# Reading a nanobody interface on an Hpt domain

A histidine sits on one of the helices that form this binding site, in the company of a hydrophobic patch and a pair of neighbouring aspartates. Our target is an Hpt domain-containing protein from Oscillibacter sp., and our binder is a nanobody. Every structure and binding outcome here comes from computation, and none from measurement.

Target sequence: MTLDQFYRAVGGTAAEAAPRLGGADHALRFLRLFPLDDSFPQLSEALGRGDVQTAFRAAHTLKGVAANLGLERLRALASDMTECLRRGDLSGAQARLAETETAYRRVLAALEELK

Starting nanobody: QVQLQESGGGLVQAGGSLRLSCAASGNISRLGLLGWYRQAPGKERELVASINRLGDINYADSVKGRFTISRDNAKNTVYLQMNSLKPEDTAVYYCAANLSLLAALFNLDLEESYYWGQGTQVTVSS

The two are predicted to dock like this:
């Protein structure tokens, strides 16, 4: 799988991400670190126990990481959850978790083929 | 969830030493970044020393060769050994953690992506 194919599969654009990250080789290095990022697992765990503050921090972090990696679909979903949690709307964030998890798992699956 | 508690601050004469400790709740080996920041009166909070999940260590230029960061994963504790202290080192020192290695590498928003301790005062008299 090429870098362009990867971004199409996950709902992003290589043209926006690669220059921001210092070129295609640097983009690949940062993308290969994404499986080590615990923002989504922390978000999911915090929502499961109703911890709005921890969930907010994790969602906000995931949004920023996704934005910098050019993962636009995941960024948008994380942004919606961040705004729910900013206003204390736990139910709104919980309602969005399944779709956000699907987008997250799609990134991880695509990264396995990018190797 | 990470909770951080600093200890070891105090008053010391210039040229002296202090060791700061930060006890963490939870498994520090999974955190993307652990570190120490400081804030002097009227100044912005600044990085002093950090260690990331990959083992990379960074120091502010002003403390290189004088300060040493270390961690003990079994005790869930991060340390800052401060030697050859100067009056300019006077500040509130904060233990900090970031969940995300990538957020730390991208230098994302300090207030919203980090967990912070309550701070410990270090005062260096001349």
């Amino acid at each position: 799988m090429t870098l362009d194919q990867f971004y199409r599969a996950v709902g992003g654009t290589a043209a926006e991400a690669a220059p921001r990250l210092g070129g295609a080789d640097h983009a690949l290095r940062f993308l290969r670190l994404f499986p080590l990022d615990d923002s989504f697992p922390q978000l999911s765990e915090a929502l499961g126990r109703g911890d709005v503050q921890t969930a907010f921090r994790a969602a906000h972090t995931l949004k920023g990481v996704a934005a910098n990696l050019g993962l636009e679909r995941l960024r948008a979903l994380a942004s919606d959850m961040t705004e729910c949690l900013r206003r204390g709307d736990l139910s709104g964030a919980q309602a969005r978790l399944a779709e956000t998890e699907t987008a997250y798992r799609r990134v991880l699956a695509a990264l396995e083929e990018l190797k | 969830q990470v909770q951080l508690q600093e200890s070891g601050g105090g008053l010391v004469q210039a040229g002296g030493s202090l060791r700061l400790s930060c006890a963490a709740s939870g498994n520090i080996s999974r955190l993307g970044l652990l570190g120490w920041y400081r804030q002097a009166p009227g100044k912005e909070r600044e990085l002093v020393a950090s260690i990331n999940r990959l083992g990379d260590i960074n120091y502010a230029d002003s403390v290189k060769g004088r300060f040493t960061i270390s961690r003990d994963n079994a005790k869930n504790t991060v340390y800052l050994q401060m030697n050859s202290l100067k009056p300019e080192d006077t500040a509130v020192y904060y233990c900090a953690a970031n969940l995300s290695l990538l957020a730390a590498l991208f230098n994302l928003d300090l207030e919203e992506s980090y967990y912070w301790g309550q701070g410990t005062q270090v005062t260096v008299s001349s």

Numbering runs sequentially along each chain, without an antibody numbering scheme. The nanobody's CDR3 loop reaches the histidine, His60, and the patch around target Phe30, while CDR1 and CDR2 approach target Asp38. Each variant is compared with the working design, the best so far. Substituted residues always belong to the binder.

## 1. Leu102 to Asp, Ala103 to Met

In CDR3, Leu102 rests against target Leu33, Phe34 and Val65, while Ala103 grazes Thr61 and Val65. Does this variant outperform the starting design?

Prediction: No, it underperforms.

Asp102 hydrogen-bonds to target Asn68, Met103 finds no lasting partner, and binder Leu105 and Phe106 lose target Phe30. A carboxylate probably suits this greasy surface poorly, though either substitution could contribute.

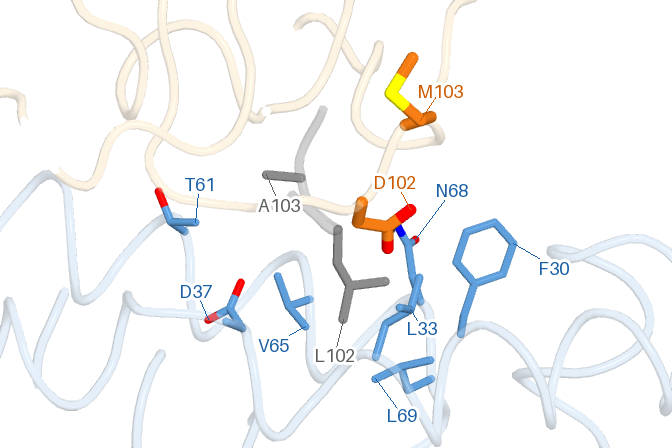
Leu102 to Asp and Ala103 to Met near target Phe30, Leu33, Val65 and Asn68, with old side chains gray, new ones orange and target residues blue. These views use one predicted model apiece and draw its polar contacts as dashes; a bond that most other predictions lack is treated as absent in the text.

## 2. Leu102 to Asp, Phe106 to Arg

Beside Leu102 and its hydrophobic partners, Phe106 of CDR3 nestles among target Leu21, Phe30, Asn68 and Leu69. Say we make both substitutions. Gain, loss, or no real change?

Prediction: Loss.

The nanobody adopts a different pose, with Asp102 against target Thr61 and Arg106 unengaged. Burying charges is costly, which may explain the departure.

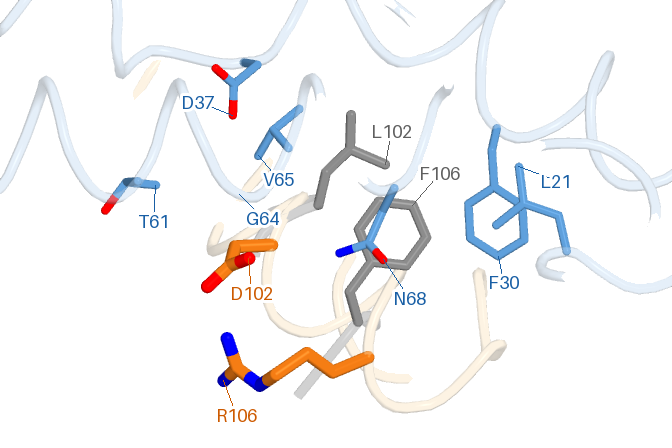
Leu102 to Asp and Phe106 to Arg, with target Leu21, Phe30, Thr61 and Val65.

## 3. Leu99 to Ile, Phe106 to Met

Leu99 in CDR3 touches target Gln42, and Phe106 occupies the hydrophobic patch. How does this pair alter recognition of the target?

Prediction: Recognition is essentially unchanged, so we keep the starting design.

Ile99 reaches target Ser39, Gln42 and Ala58, and Met106 meets Leu21, Phe30, Val65 and Asn68, while binder Glu112 loses its hydrogen bond to His60. Flexible, nonpolar methionine seems a reasonable stand-in for the ring.

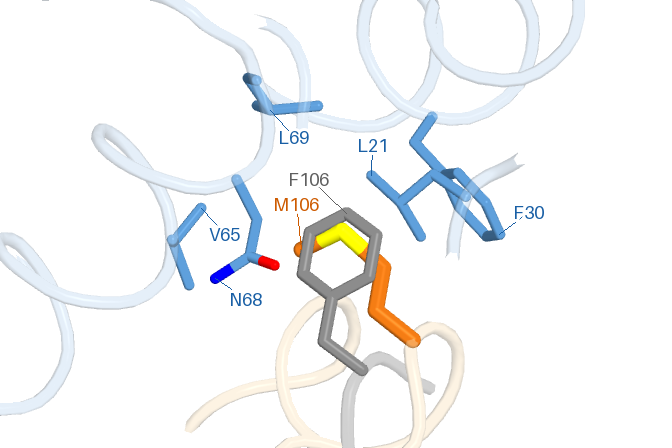
Phe106 to Met among target Leu21, Phe30, Val65, Asn68 and Leu69.

## 4. Arg30 to Ser

Arg30 in CDR1 forms a salt bridge with target Asp38. Does the serine variant outperform the working design?

Prediction: No, it underperforms.

Ser30 only brushes Asp38, and binder Arg53 loses its own bridge to that aspartate. Binder Ser113 gains a hydrogen bond to target Thr61, apparently too little to repay the lost charge pairing.

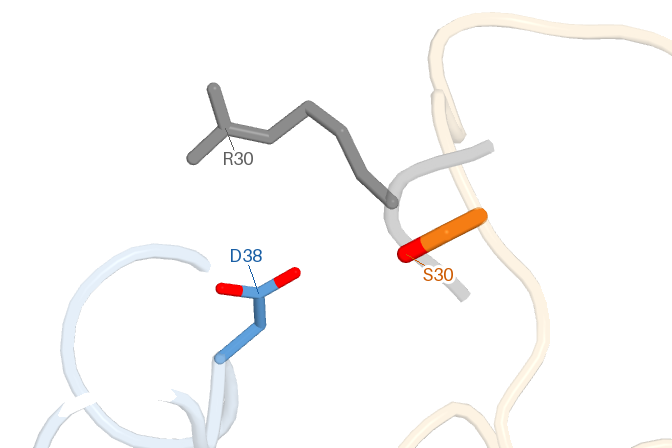
Arg30 to Ser beside target Asp38.

## 5. Arg53 to Lys, Ser113 to Asp

Arg53 in CDR2 bridges to target Asp38 and hydrogen-bonds to the Leu36 backbone. Ser113 in CDR3 skims target Thr61. Say we substitute both. Gain, loss, or no real change?

Prediction: Gain. This becomes the working design.

Lys53 keeps the backbone bond but not the bridge. Asp113 hydrogen-bonds to target His60 and Thr61, plausibly because a carboxylate accepts bonds well from both. This variant alone cannot divide the credit.

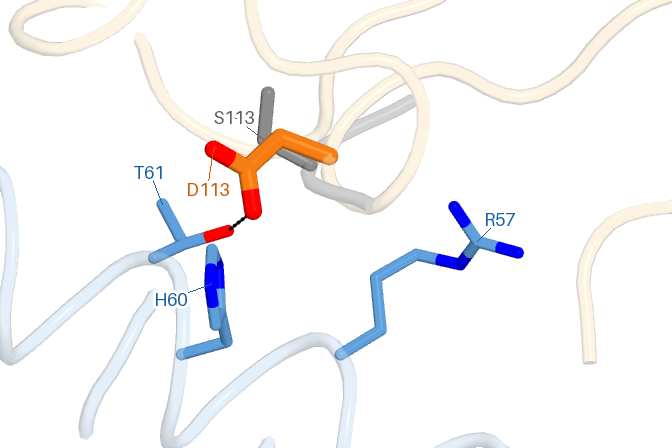
Ser113 to Asp, with target Arg57, His60 and Thr61.

## 6. Leu110 to Tyr

Leu110 in CDR3 makes only glancing contact with target His60. How does tyrosine alter recognition?

Prediction: Recognition is about the same, and leucine stays.

Tyr110 settles against nothing on the target, suggesting that this position lies at the margin of the interface.

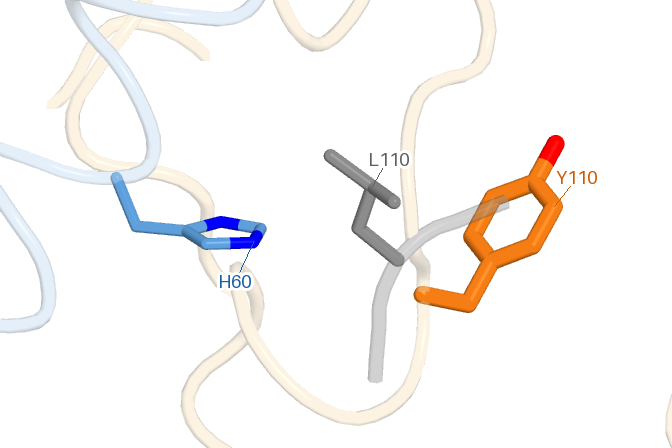
Leu110 to Tyr near target His60.

## 7. Ala104 to Val

Ala104 in CDR3 has no consistent contact with the target. Does the valine variant outperform the working design?

Prediction: Yes, it outperforms, and we carry it forward.

Val104 also stays clear of the target. Elsewhere, binder Lys53 gains a bridge to Asp38 and Arg30 meets Gln42, while framework Gln1 releases target Thr54. Valine may adjust the loop's shape, but its own contacts offer no explanation.

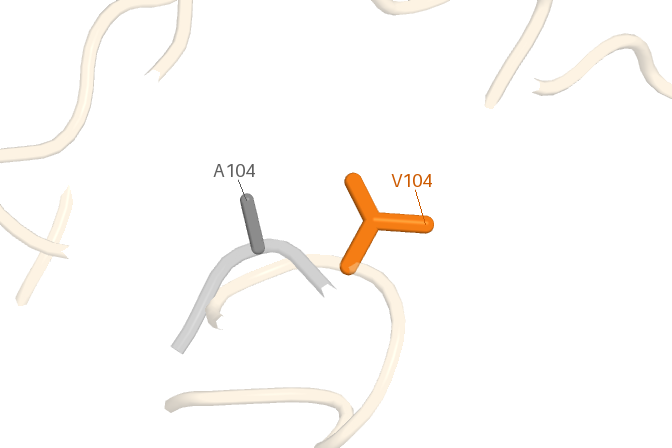
Ala104 to Val, with no target residue close enough to draw.

## 8. Arg30 to Val, Ser100 to Met

Arg30 now bridges to target Asp38 and Glu45 and lies along Pro41 and Gln42. Ser100 in CDR3 hydrogen-bonds to target Asp37. Say we replace both. Gain, loss, or no real change?

Prediction: A large loss.

No reliable binding arrangement emerges, so we cannot read new contacts. Both polar partners for this acidic stretch are gone, a likely cause.

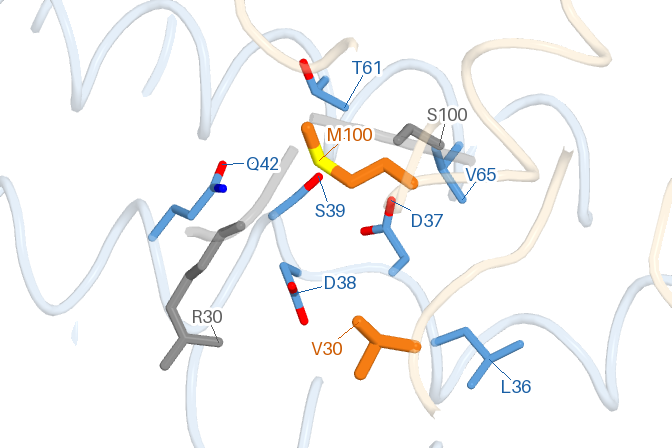
Arg30 to Val and Ser100 to Met, with target Asp37, Asp38 and Gln42.

## 9. Arg30 to Leu, Ser100 to Gly

Again we start from Arg30's salt bridges and Ser100's bond to target Asp37. How do leucine and glycine alter recognition?

Prediction: Recognition worsens sharply.

The complex is again too uncertain to interpret. Leucine offers bulk without charge, and glycine has no hydroxyl. Both may matter, but Ser100 is never tested alone.

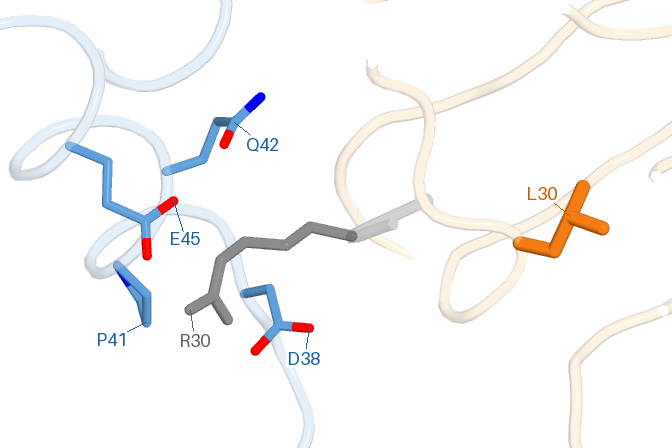
Arg30 to Leu, with the variant laid onto the earlier design's pose beside target Asp38, Pro41, Gln42 and Glu45.

## 10. Phe106 to Asp

Phe106 currently contacts target Leu21, Phe30, Val65, Asn68 and Leu69. Does the aspartate variant outperform the working design?

Prediction: No, it underperforms by a wide margin.

Asp106 holds on to none of them, and binder Glu112 loses its bridge to target Arg86. This lone substitution suggests that the patch needs nonpolar bulk, which a short, charged side chain cannot supply.

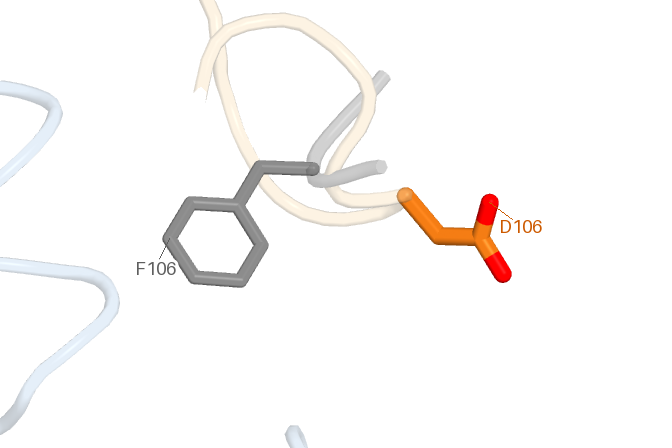
Phe106 to Asp, with the old binder laid onto the new pose and no target residue close enough to draw.

## 11. Leu31 to Phe, Glu112 to Lys

Leu31 in CDR1 has no regular target partner. Glu112 in CDR3 leans on target Phe56, hydrogen-bonds to His60 and bridges to Arg86. Say we change both. Gain, loss, or no real change?

Prediction: A large loss.

Phe31 remains unengaged, Lys112 merely grazes target Arg57, and binder Lys53 loses Asp38. Reversing a charge near target arginines is the likelier cause, although Phe31 could disturb its own loop.

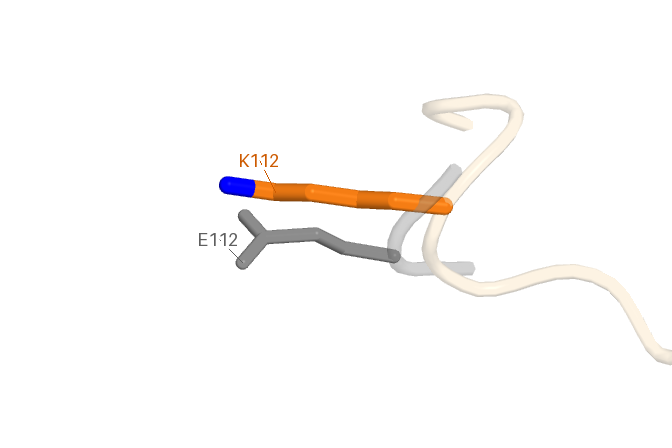
Glu112 to Lys, with the old binder laid onto the new pose and no target residue close enough to draw.

## 12. Phe106 to Trp, Asp113 to Ser

Phe106 fills the hydrophobic patch, and Asp113 hydrogen-bonds to target His60 and Thr61. How does this pair alter recognition?

Prediction: Recognition worsens greatly.

Trp106 keeps most of the patch but loses target Leu21, while Ser113 only skims Arg57 and Thr61. The lost hydrogen bonds, an oversized ring, or both may be responsible.

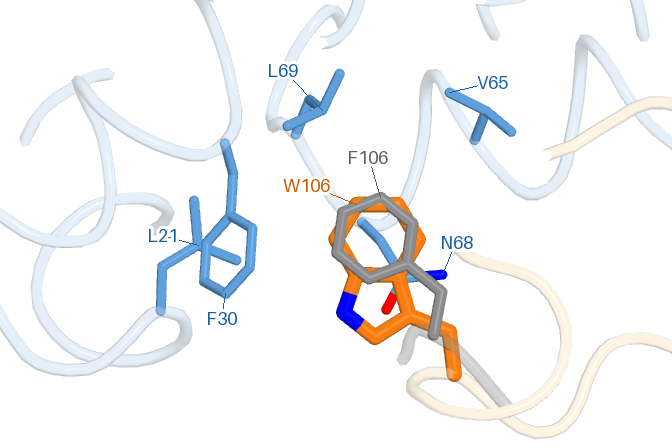
Phe106 to Trp among target Leu21, Phe30, Val65, Asn68 and Leu69.

## 13. Arg30 to Ile, Asp113 to His

Arg30 pairs with target Asp38 and Glu45, and Asp113 with His60 and Thr61. Does this variant outperform the working design?

Prediction: No, it falls far short.

Ile30 retains only target Gln42. His113 still touches His60 and Thr61 but hydrogen-bonds only to the threonine, and binder Glu112 loses Arg86. Polar pairing suffers at both sites, and probably both contribute.

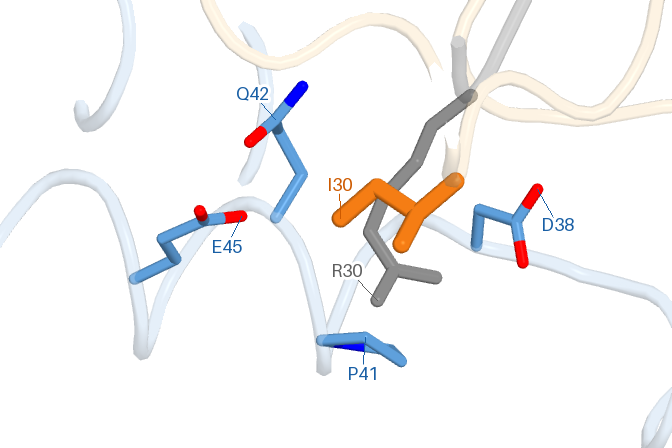
Arg30 to Ile, with target Asp38, Pro41, Gln42 and Glu45.

## 14. Ile57 to Leu, Leu99 to Ala

Ile57 in CDR2 sits away from the target, while Leu99 touches target Gln42 and Ala58. Say we substitute both. Gain, loss, or no real change?

Prediction: Gain. This is our new working design.

Leu57 stays out of contact. Ala99 lies against target Ser39 and Gln42 and makes a backbone-to-backbone hydrogen bond with Asp38. Binder Arg30 and Tyr115 gain hydrogen bonds to Gln42, and Asn27 reaches target Arg49. The smaller side chain may allow a closer approach, though we cannot exclude help from Leu57.

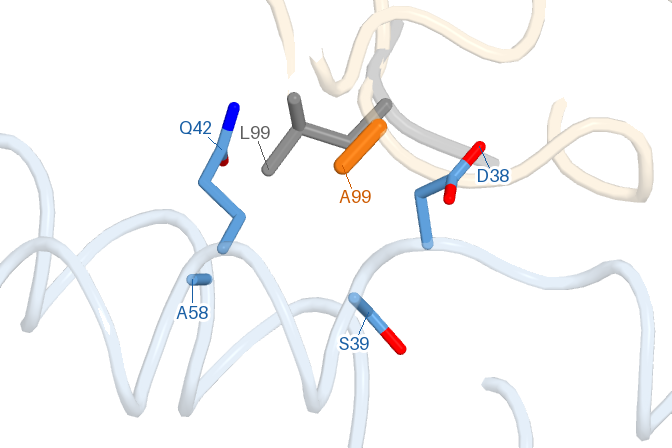
Leu99 to Ala, with target Asp38, Ser39, Gln42 and Ala58.

## 15. Lys53 to Arg

Lys53 bridges to target Asp38 and hydrogen-bonds to the Leu36 backbone. How does restoring arginine alter recognition?

Prediction: Recognition worsens markedly.

Arg53 keeps both interactions and also rests against Leu36, so the contacts do not explain the result. Even a substitution that preserves charge can matter.

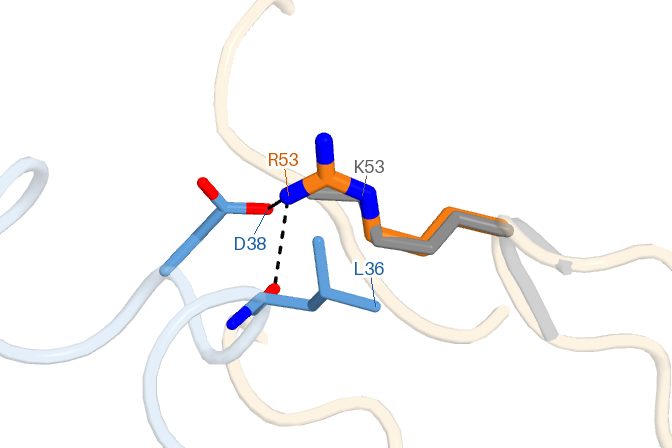
Lys53 to Arg beside target Leu36 and Asp38.

## 16. Phe106 to Tyr, Tyr115 to Leu

Phe106 spans the hydrophobic patch. Tyr115 in CDR3 lies against target Gln42 and Arg57, hydrogen-bonding to the glutamine. Does this variant outperform the working design?

Prediction: No, it underperforms badly.

Tyr106 retains only target Phe30, and Leu115 loses hold of the target. A hydroxyl may be awkward in the patch, while leucine cannot replace tyrosine's hydrogen bond. We cannot separate the two effects.

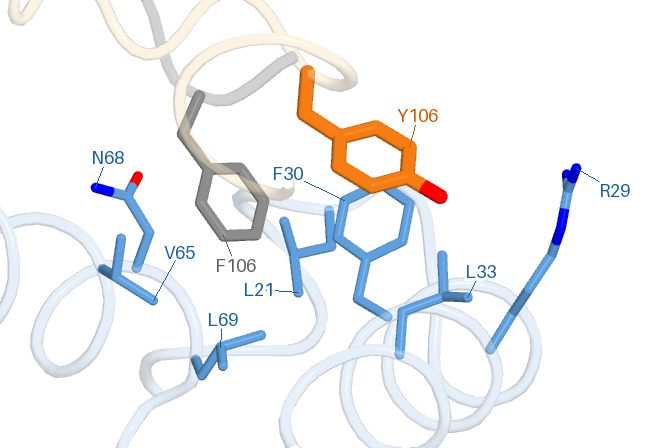
Phe106 to Tyr, with target Leu21, Phe30, Val65, Asn68 and Leu69.

## What does this target want?

The best design is variant 14, carrying Arg53 to Lys, Ile57 to Leu, Leu99 to Ala, Ala104 to Val and Ser113 to Asp. Its interface is modelled with confidence, and its predicted binding is far better than the starting design's.

Final nanobody: QVQLQESGGGLVQAGGSLRLSCAASGNISRLGLLGWYRQAPGKERELVASINKLGDLNYADSVKGRFTISRDNAKNTVYLQMNSLKPEDTAVYYCAANASLLAVLFNLDLEEDYYWGQGTQVTVSS

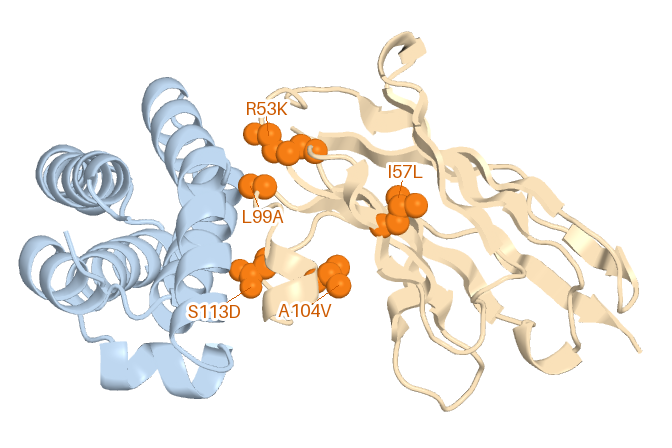
The whole final complex, with the target pale blue, the binder pale orange and side chains that differ from the start as orange spheres.

Along the target's acidic stretch, the predictions favor binder Arg30 for Asp38 and Glu45, and lysine over arginine at position 53. Ser100's hydroxyl and a small residue at 99 also appear useful, though neither is tested alone.

On the hydrophobic patch, they favor leucine at binder position 102 and phenylalanine at 106, where methionine may also serve. Around target His60, Thr61 and Arg86, they favor acidic side chains at 112 and 113, with binder Tyr115 against Gln42 and Arg57. Away from direct contact, they prefer valine to alanine at 104.

What should we avoid? The predictions argue against charges in the hydrophobic patch, against uncharged replacements for Arg30 and, less directly, against larger rings at 106 or removing the carboxylates that face the histidine.